Designing a nanobody against a DUF6318 domain-containing protein

A strand tyrosine, lying near a helix rich in charged and amide side chains, is the landmark of this site on a DUF6318 domain-containing protein from Promicromonosporaceae. All structures and binding outcomes here were computed, not measured.

Target sequence: MVIKPARPAAMDDDGPAGAEAAARYFLELDSYMQATGDTTEWEAMSHQSCEFCAKRRDQARQIAANGDIFSGGVSSVQVVDTYVQEPTTGLWPVDLELHESATTITDDSGEAVYRNAANSHRTIVKVGRRDNQWVIVVVGHAAS

Starting nanobody: EVQLVESGGGLVQAGGSLRLSCVASGITVDNYFMAWYRQPPGNERDWVATITFFGTSYADSVKGRFTVSRDNAKNTLYLQMNSLEPEDTATYYCWDRLNKIWGQGTLVTVSS

Predicted starting complex, target first:
Amino acid sequence: MVIKPARPAAMDDDGPAGAEAAARYFLELDSYMQATGDTTEWEAMSHQSCEFCAKRRDQARQIAANGDIFSGGVSSVQVVDTYVQEPTTGLWPVDLELHESATTITDDSGEAVYRNAANSHRTIVKVGRRDNQWVIVVVGHAAS
Amino acid sequence: EVQLVESGGGLVQAGGSLRLSCVASGITVDNYFMAWYRQPPGNERDWVATITFFGTSYADSVKGRFTVSRDNAKNTLYLQMNSLEPEDTATYYCWDRLNKIWGQGTLVTVSS
């Protein structure tokens, strides 16, 4: 049973609190998208320059098209800091610790064809605004 | 034409190393699921390693010795095999799960 994450009211804030809420919500959408193939909200929040966003979308589409089942990979987000808005780009860098539960891909016979253990890693998400909506522009590692 | 072509197999002594290549044509190796399998003489095809967009996975018998990778610019999948043992003797195949295409295989023989 996979439940689509609800859009948090905090995303209505146009400052750093809204940026944090958008980053968290976006990362929480990932496992829903992978499990269901429903890319609608992920695509709506993805800036076209976000390579991570495009790869996750493509994976969800390919899993669904091939009849595989993605399970787990549930994201839990711990915000570490939200840095000052970048003056040149207008982006809010949200520095966070991302915890992902174990992932399994199974085929249509129920056989596990891929497994990845639960993990944690540091992530930076750069969030911008476009037409009064939050968009995700970069998802990457915190250290350059 | 659409194909996967493996190379790099051969005869090697136990403890040695080989790197296998799988060059794709007509399709891209940059997809959600590419894998290596092997078929020992007189046996069934066994899974060896998988690479996805965001991770790799290995059979227990090869963990720590084999590494799967890909070079999207060369449209090539690799299997680095270190610390080879006679039980690694097999024909090695690359597998594109998205397009359901096998390569023709490359023979690896590990002598004791």

Numbering is sequential along each chain, not by an antibody scheme. Initially, the binder's CDR2 spanned that tyrosine, target Tyr114, and the helix around target Gln59, while CDR1 and CDR3 reached target Asn66, Asp68 and Val113. Each candidate was made by editing the baseline, the best binder so far.

1. Phe53 to Ile, Ser57 to Gly and Leu98 to Val gave far worse predicted binding than the start. Phe53 had lain along the target helix, Ser57 against target Tyr114 and Leu98 against target Gln62. The candidate could not be placed reliably, leaving no new contacts to explain the loss.

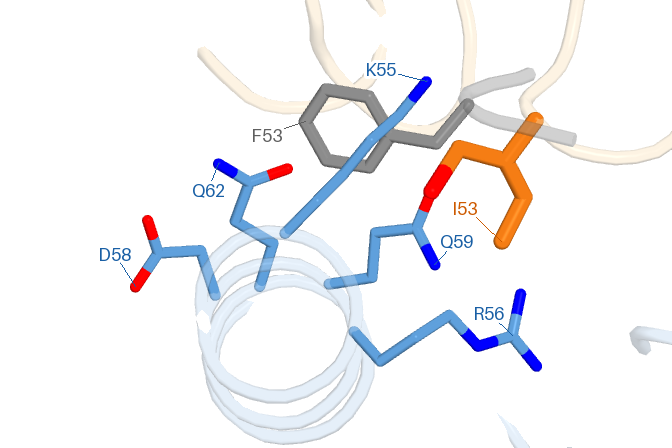
Phe53 to Ile near target Lys55, Asp58 and Gln59, with the old side chain gray, the new orange and target residues blue. In every panel, a dashed line is a polar contact in that particular model; a bond that most other predictions lack is treated as absent in the text.

2. Thr52 to Ile, Phe54 to Thr and Leu98 to Val were predicted to bind far more tightly, and became the baseline. Phe54 had rested on target Phe52, Lys55 and Arg56. Thr54 met target Arg56 and Gln59, and the binder backbone at 53 and 54 gained hydrogen bonds to that glutamine. Ile52 still lay against target Tyr114, while Val98 only grazed the helix. A small polar residue at 54 may suit this polar surface better, though no edit was isolated.

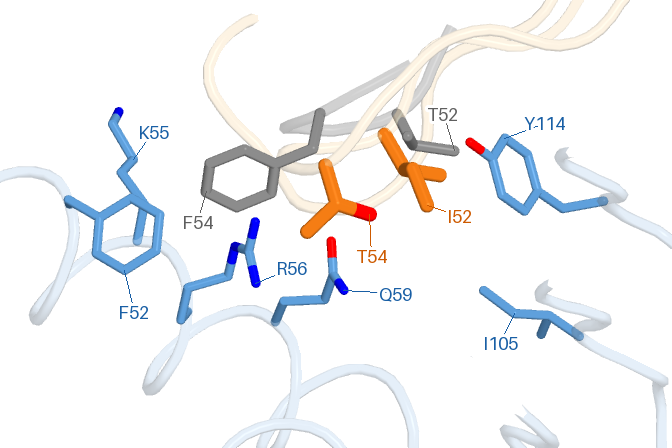
Phe54 to Thr and Thr52 to Ile, with target Arg56, Gln59 and Tyr114.

3. Tyr32 to Asn, Thr50 to Tyr, Phe53 to Trp and Gly55 to Leu rendered the binder far weaker in the prediction, with no dependable pose. Tyr32 had nestled against target Gln59, Gln62, Ile63 and Ile105 and hydrogen-bonded to Asp68. Losing that ring while enlarging three CDR2 residues plausibly spoiled the fit.

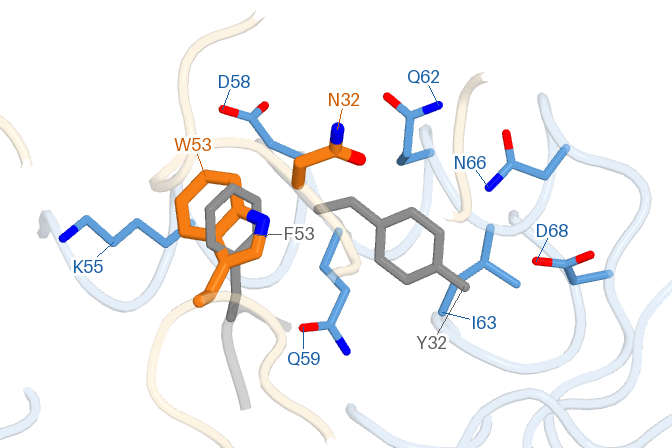
Phe53 to Trp and Tyr32 to Asn, with target Gln59, Gln62 and Asp68.

4. The Phe33 to Leu candidate's predicted affinity sank below the baseline's. Both side chains touched target Val113, but binder Tyr32 lost its contacts with target Gln59 and Ile105 and its backbone hydrogen bond to Gln62. New CDR2 hydrogen bonds apparently did not compensate for disturbing that neighbor.

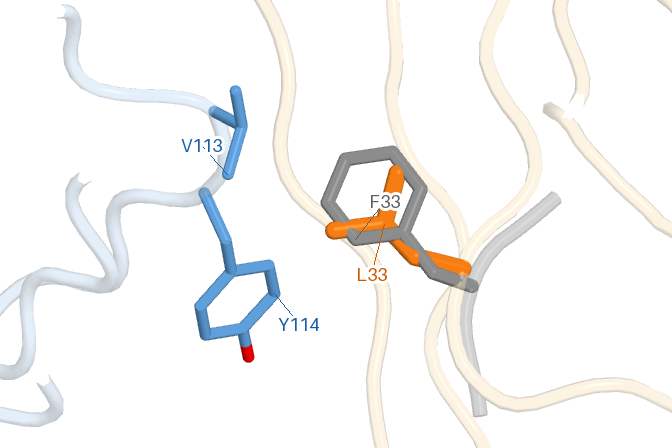
Phe33 to Leu beside target Val113 and Tyr114.

5. With Tyr32 to Val, Ser57 to Ala and Arg97 to Tyr in place, modelled binding was far worse, and no trustworthy complex emerged. Target Asp68 had accepted a hydrogen bond from Tyr32 and formed a salt bridge with Arg97. Removing both partners may have been costly.

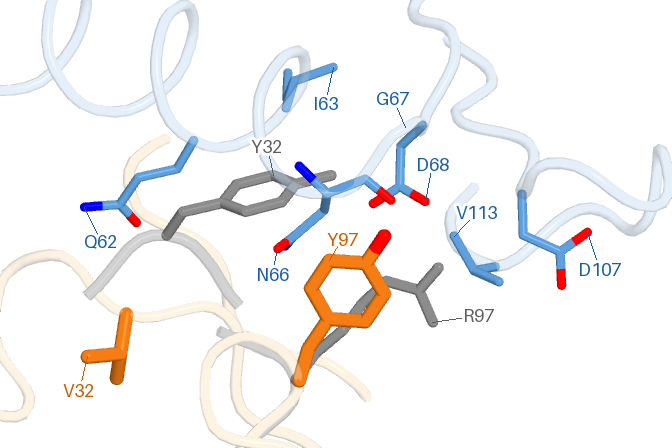
Tyr32 to Val and Arg97 to Tyr, laid onto the earlier pose near target Asn66 and Asp68.

6. Tyr32 to Ser, Phe53 to Trp and Arg97 to Asn were computed to bind far worse. The pose was uncertain, but the shorter residues at 32 and 97 probably could not reach target Asp68 as their predecessors had.

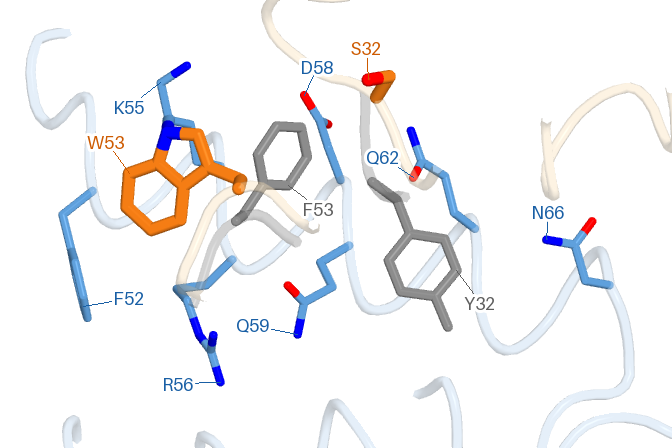
Phe53 to Trp and Tyr32 to Ser, with target Asp58, Gln59 and Gln62.

7. Asn31 to Ser, Phe33 to Leu, Phe53 to Ile and Thr56 to Ile came out tighter in the prediction and were carried forward. Ile53 kept the ring's contacts with target Lys55, Asp58 and Gln59, and binder Thr50 gained packing and a hydrogen bond to target Val113. Ser31 and Ile56 made little or no contact, and binder Asp30 lost its salt bridge to target Lys55. Since Leu33 alone had hurt, its companions presumably outweighed or altered its effect.

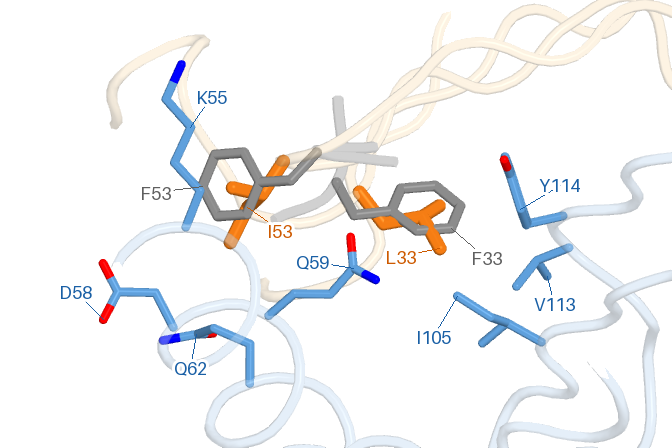
Phe53 to Ile and Phe33 to Leu, with target Lys55, Gln59 and Val113.

8. Thr50 to Ile, Ile53 to Gln, Thr54 to Glu and Arg97 to Thr left predicted binding far weaker than the new baseline's, with no settled pose. The edits removed hydroxyls that had bonded to the target's Val113 backbone, Arg56 and Gln59, along with the charge that had paired with target Asp68 and Asp108. Any of these losses could have mattered.

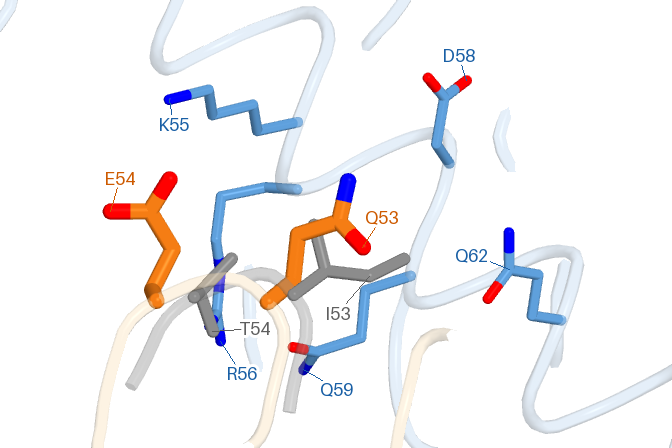
Ile53 to Gln and Thr54 to Glu, with target Lys55, Arg56 and Gln59.

9. For Thr50 to Glu, Ile52 to Phe and Trp95 to His, computed affinity fell far below the baseline's. The original residues had together covered target Ile105, Val113 and Tyr114. Added charge and altered shape may suit that hydrophobic patch poorly, although no reliable structure was available to check.

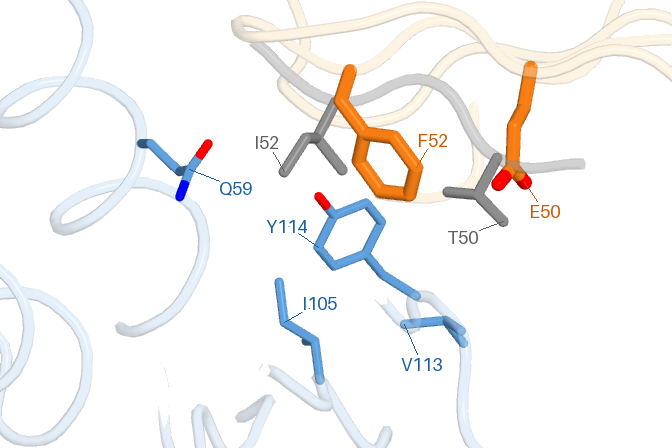
Ile52 to Phe and Thr50 to Glu, with target Ile105, Val113 and Tyr114.

10. With Ile53 to His, Ile56 to Val, Ser57 to Glu and Arg97 to Ile, the target was engaged far less well in the model. His53 added hydrogen bonds to target Gln59 and Gln62, but Ile97 kept none of the arginine's contacts, and binder Thr50 let go of target Val113. The gains on the helix seemingly could not cover the losses elsewhere.

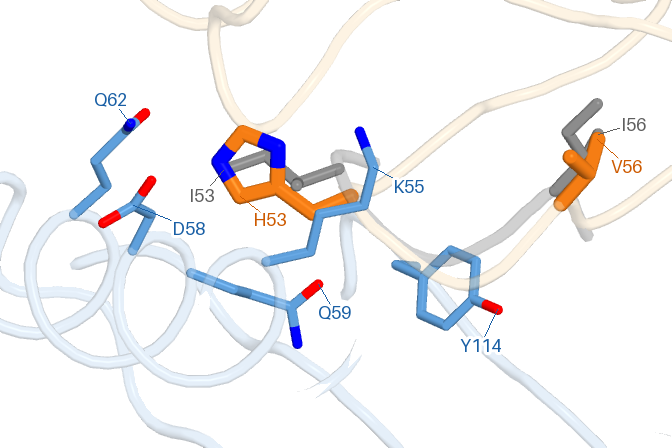
Ile53 to His and Ile56 to Val, with target Gln59, Gln62 and Tyr114.

11. Ser57 to Gly, Arg97 to Ser, Val98 to Ile and Asn99 to Arg were predicted to bind about the same, and were not kept. The salt bridges from 97 disappeared, but the Ser97 backbone bonded to target Asn66, Ile98 leaned on that same residue, and binder Leu33 reached target Ile105. Arg99 found no stable partner. Losing Arg97 was therefore tolerable in this combination.

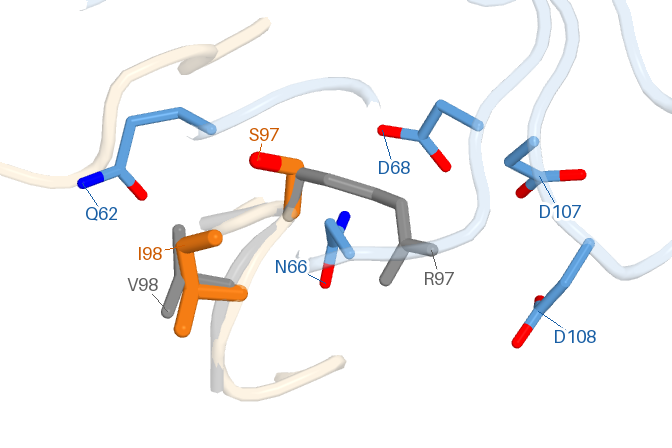
Arg97 to Ser and Val98 to Ile, with target Asn66, Asp68 and Asp108.

12. Ile53 to Gly, Trp95 to Val and Arg97 to Thr came out far looser in the prediction, without a credible pose. Trimming all three side chains probably weakened the hold on the target's helix, Val113 and acidic loops at once.

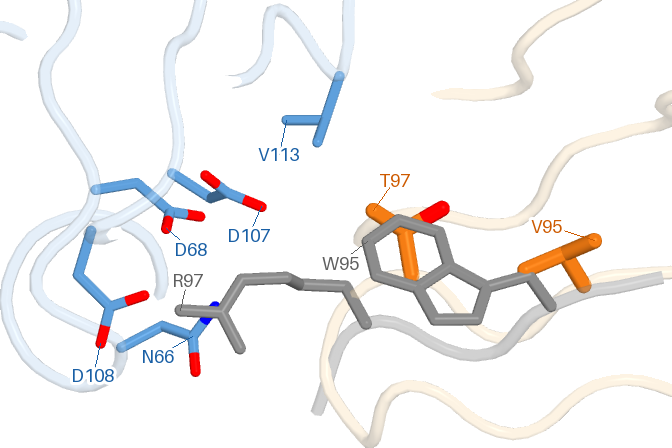
Arg97 to Thr and Trp95 to Val, with target Asp68, Asp108 and Val113.

13. Thr54 to Ser, Arg97 to Ser and Val98 to Ile made expected binding far weaker. Ser54 preserved the hydrogen bonds but no longer packed against target Lys55 or Gln59, while Ser97 and Ile98 merely brushed the helix. Threonine's methyl group may matter, but candidate 11, which shared the two CDR3 edits, differed elsewhere too and was not a clean control.

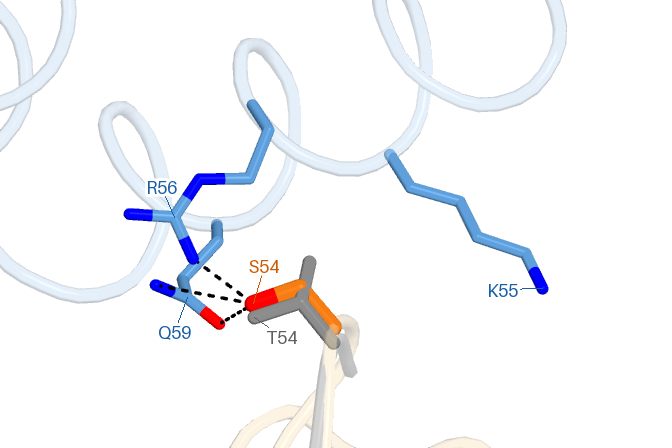
Thr54 to Ser beside target Lys55, Arg56 and Gln59.

14. For Ile52 to Phe, Ile53 to Phe and Val98 to Leu, predicted affinity dropped far below the baseline's, and the pose was unresolved. Phe53 and Leu98 had been accommodated earlier, so suspicion fell on position 52, where a ring might crowd the space isoleucine had filled between target Gln59, Ile105 and Tyr114.

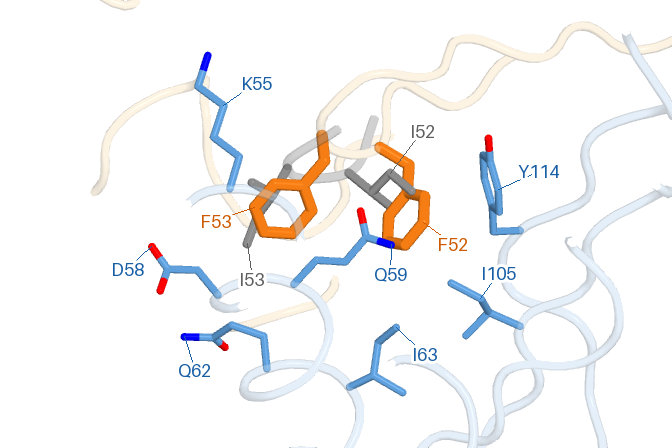
Ile52 to Phe and Ile53 to Phe, with target Gln59, Ile105 and Tyr114.

15. With Tyr32 to Arg, Leu33 to Glu, Thr50 to Asn and Ile53 to Leu in place, modelled binding was far worse. The binder shifted, and Arg32 made no lasting contact. Glu33 left target Val113 to hydrogen-bond with the helix, ending up close to target Asp68, which probably repelled it.

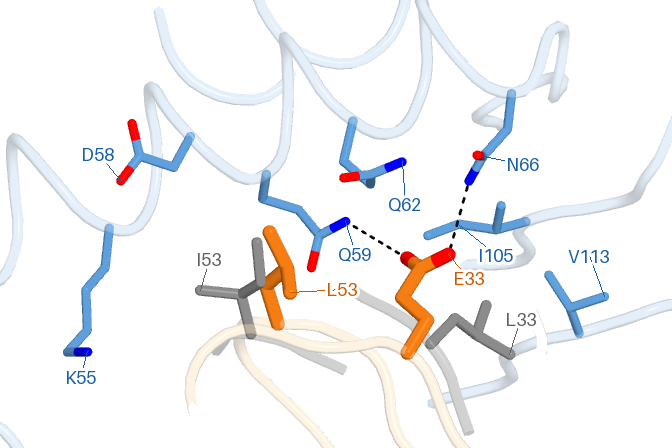
Ile53 to Leu and Leu33 to Glu, with target Gln59, Asn66 and Val113.

16. Thr50 to Met, Ile53 to Trp and Thr54 to His were computed to bind far worse, with no convincing placement. Both threonines had hydrogen-bonded to the target, and three larger residues may have overfilled a closely fitted surface.

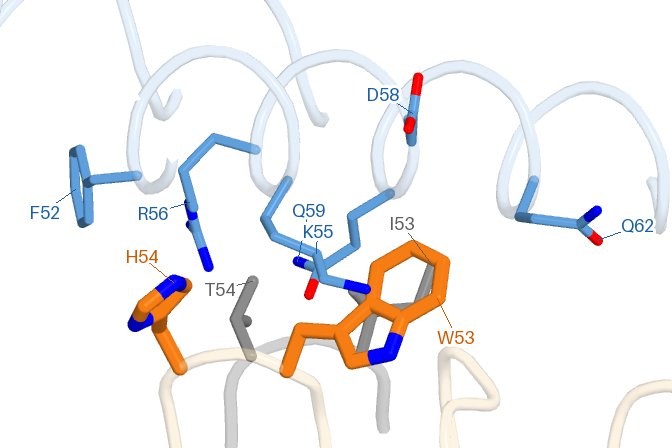
Ile53 to Trp and Thr54 to His, with target Lys55, Arg56 and Gln59.

17. Ser57 to Gly, alone, was predicted to bind more tightly and became the baseline. Serine had lain against target Tyr114 and bonded to the backbone of target Arg115, whereas glycine only skimmed both. Those changes do not explain the gain, but binder Leu33 now reached target Ile105, as in candidate 11, so glycine may have let the binder settle differently. That benefit could have masked a cost of the CDR3 edits in candidate 11.

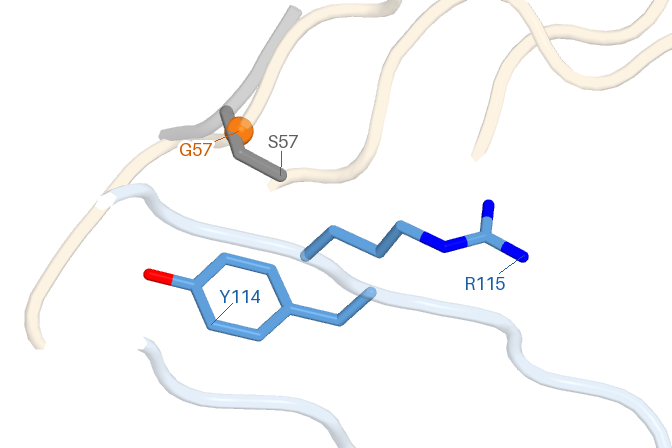
Ser57 to Gly beside target Tyr114 and Arg115.

Candidate 17 was the best overall, combining its glycine with the edits of candidates 2 and 7. Its interface was confidently modelled, and its predicted binding was far better than the start's. It contained all three edits of candidate 1, a reminder that an edit's effect depends on its surroundings.

Final nanobody: EVQLVESGGGLVQAGGSLRLSCVASGITVDSYLMAWYRQPPGNERDWVATIIITGIGYADSVKGRFTVSRDNAKNTLYLQMNSLEPEDTATYYCWDRVNKIWGQGTLVTVSS

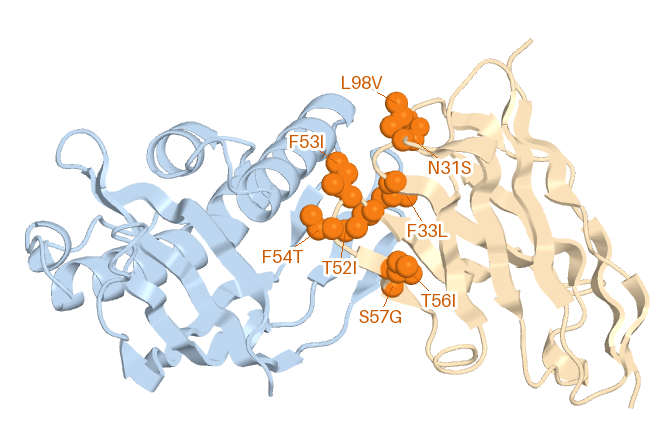
The final complex, with the target pale blue, the binder pale orange and side chains that differ from the start as orange spheres.

The predictions favor a binder that bridges helix and strand with compact side chains. Against the helix, they favor Ile53 for packing and Thr54 for both packing and hydrogen bonds. Over target Ile105, Val113 and Tyr114, they favor a largely hydrophobic surface from Leu33, Trp47, Ile52 and Trp95, with a hydroxyl at 50 and glycine at 57, although leucine at 33 was unfavorable alone. Near the acidic loops, they favor Tyr32 bonding to target Asp68, and positive charge from Arg97 and Lys100, though Arg97 was dispensable in one combination. They disfavor bulky rings at 52 and 54, tryptophan at 53, acids at 33 and 50, and replacing Tyr32, all inferences from edits made in groups.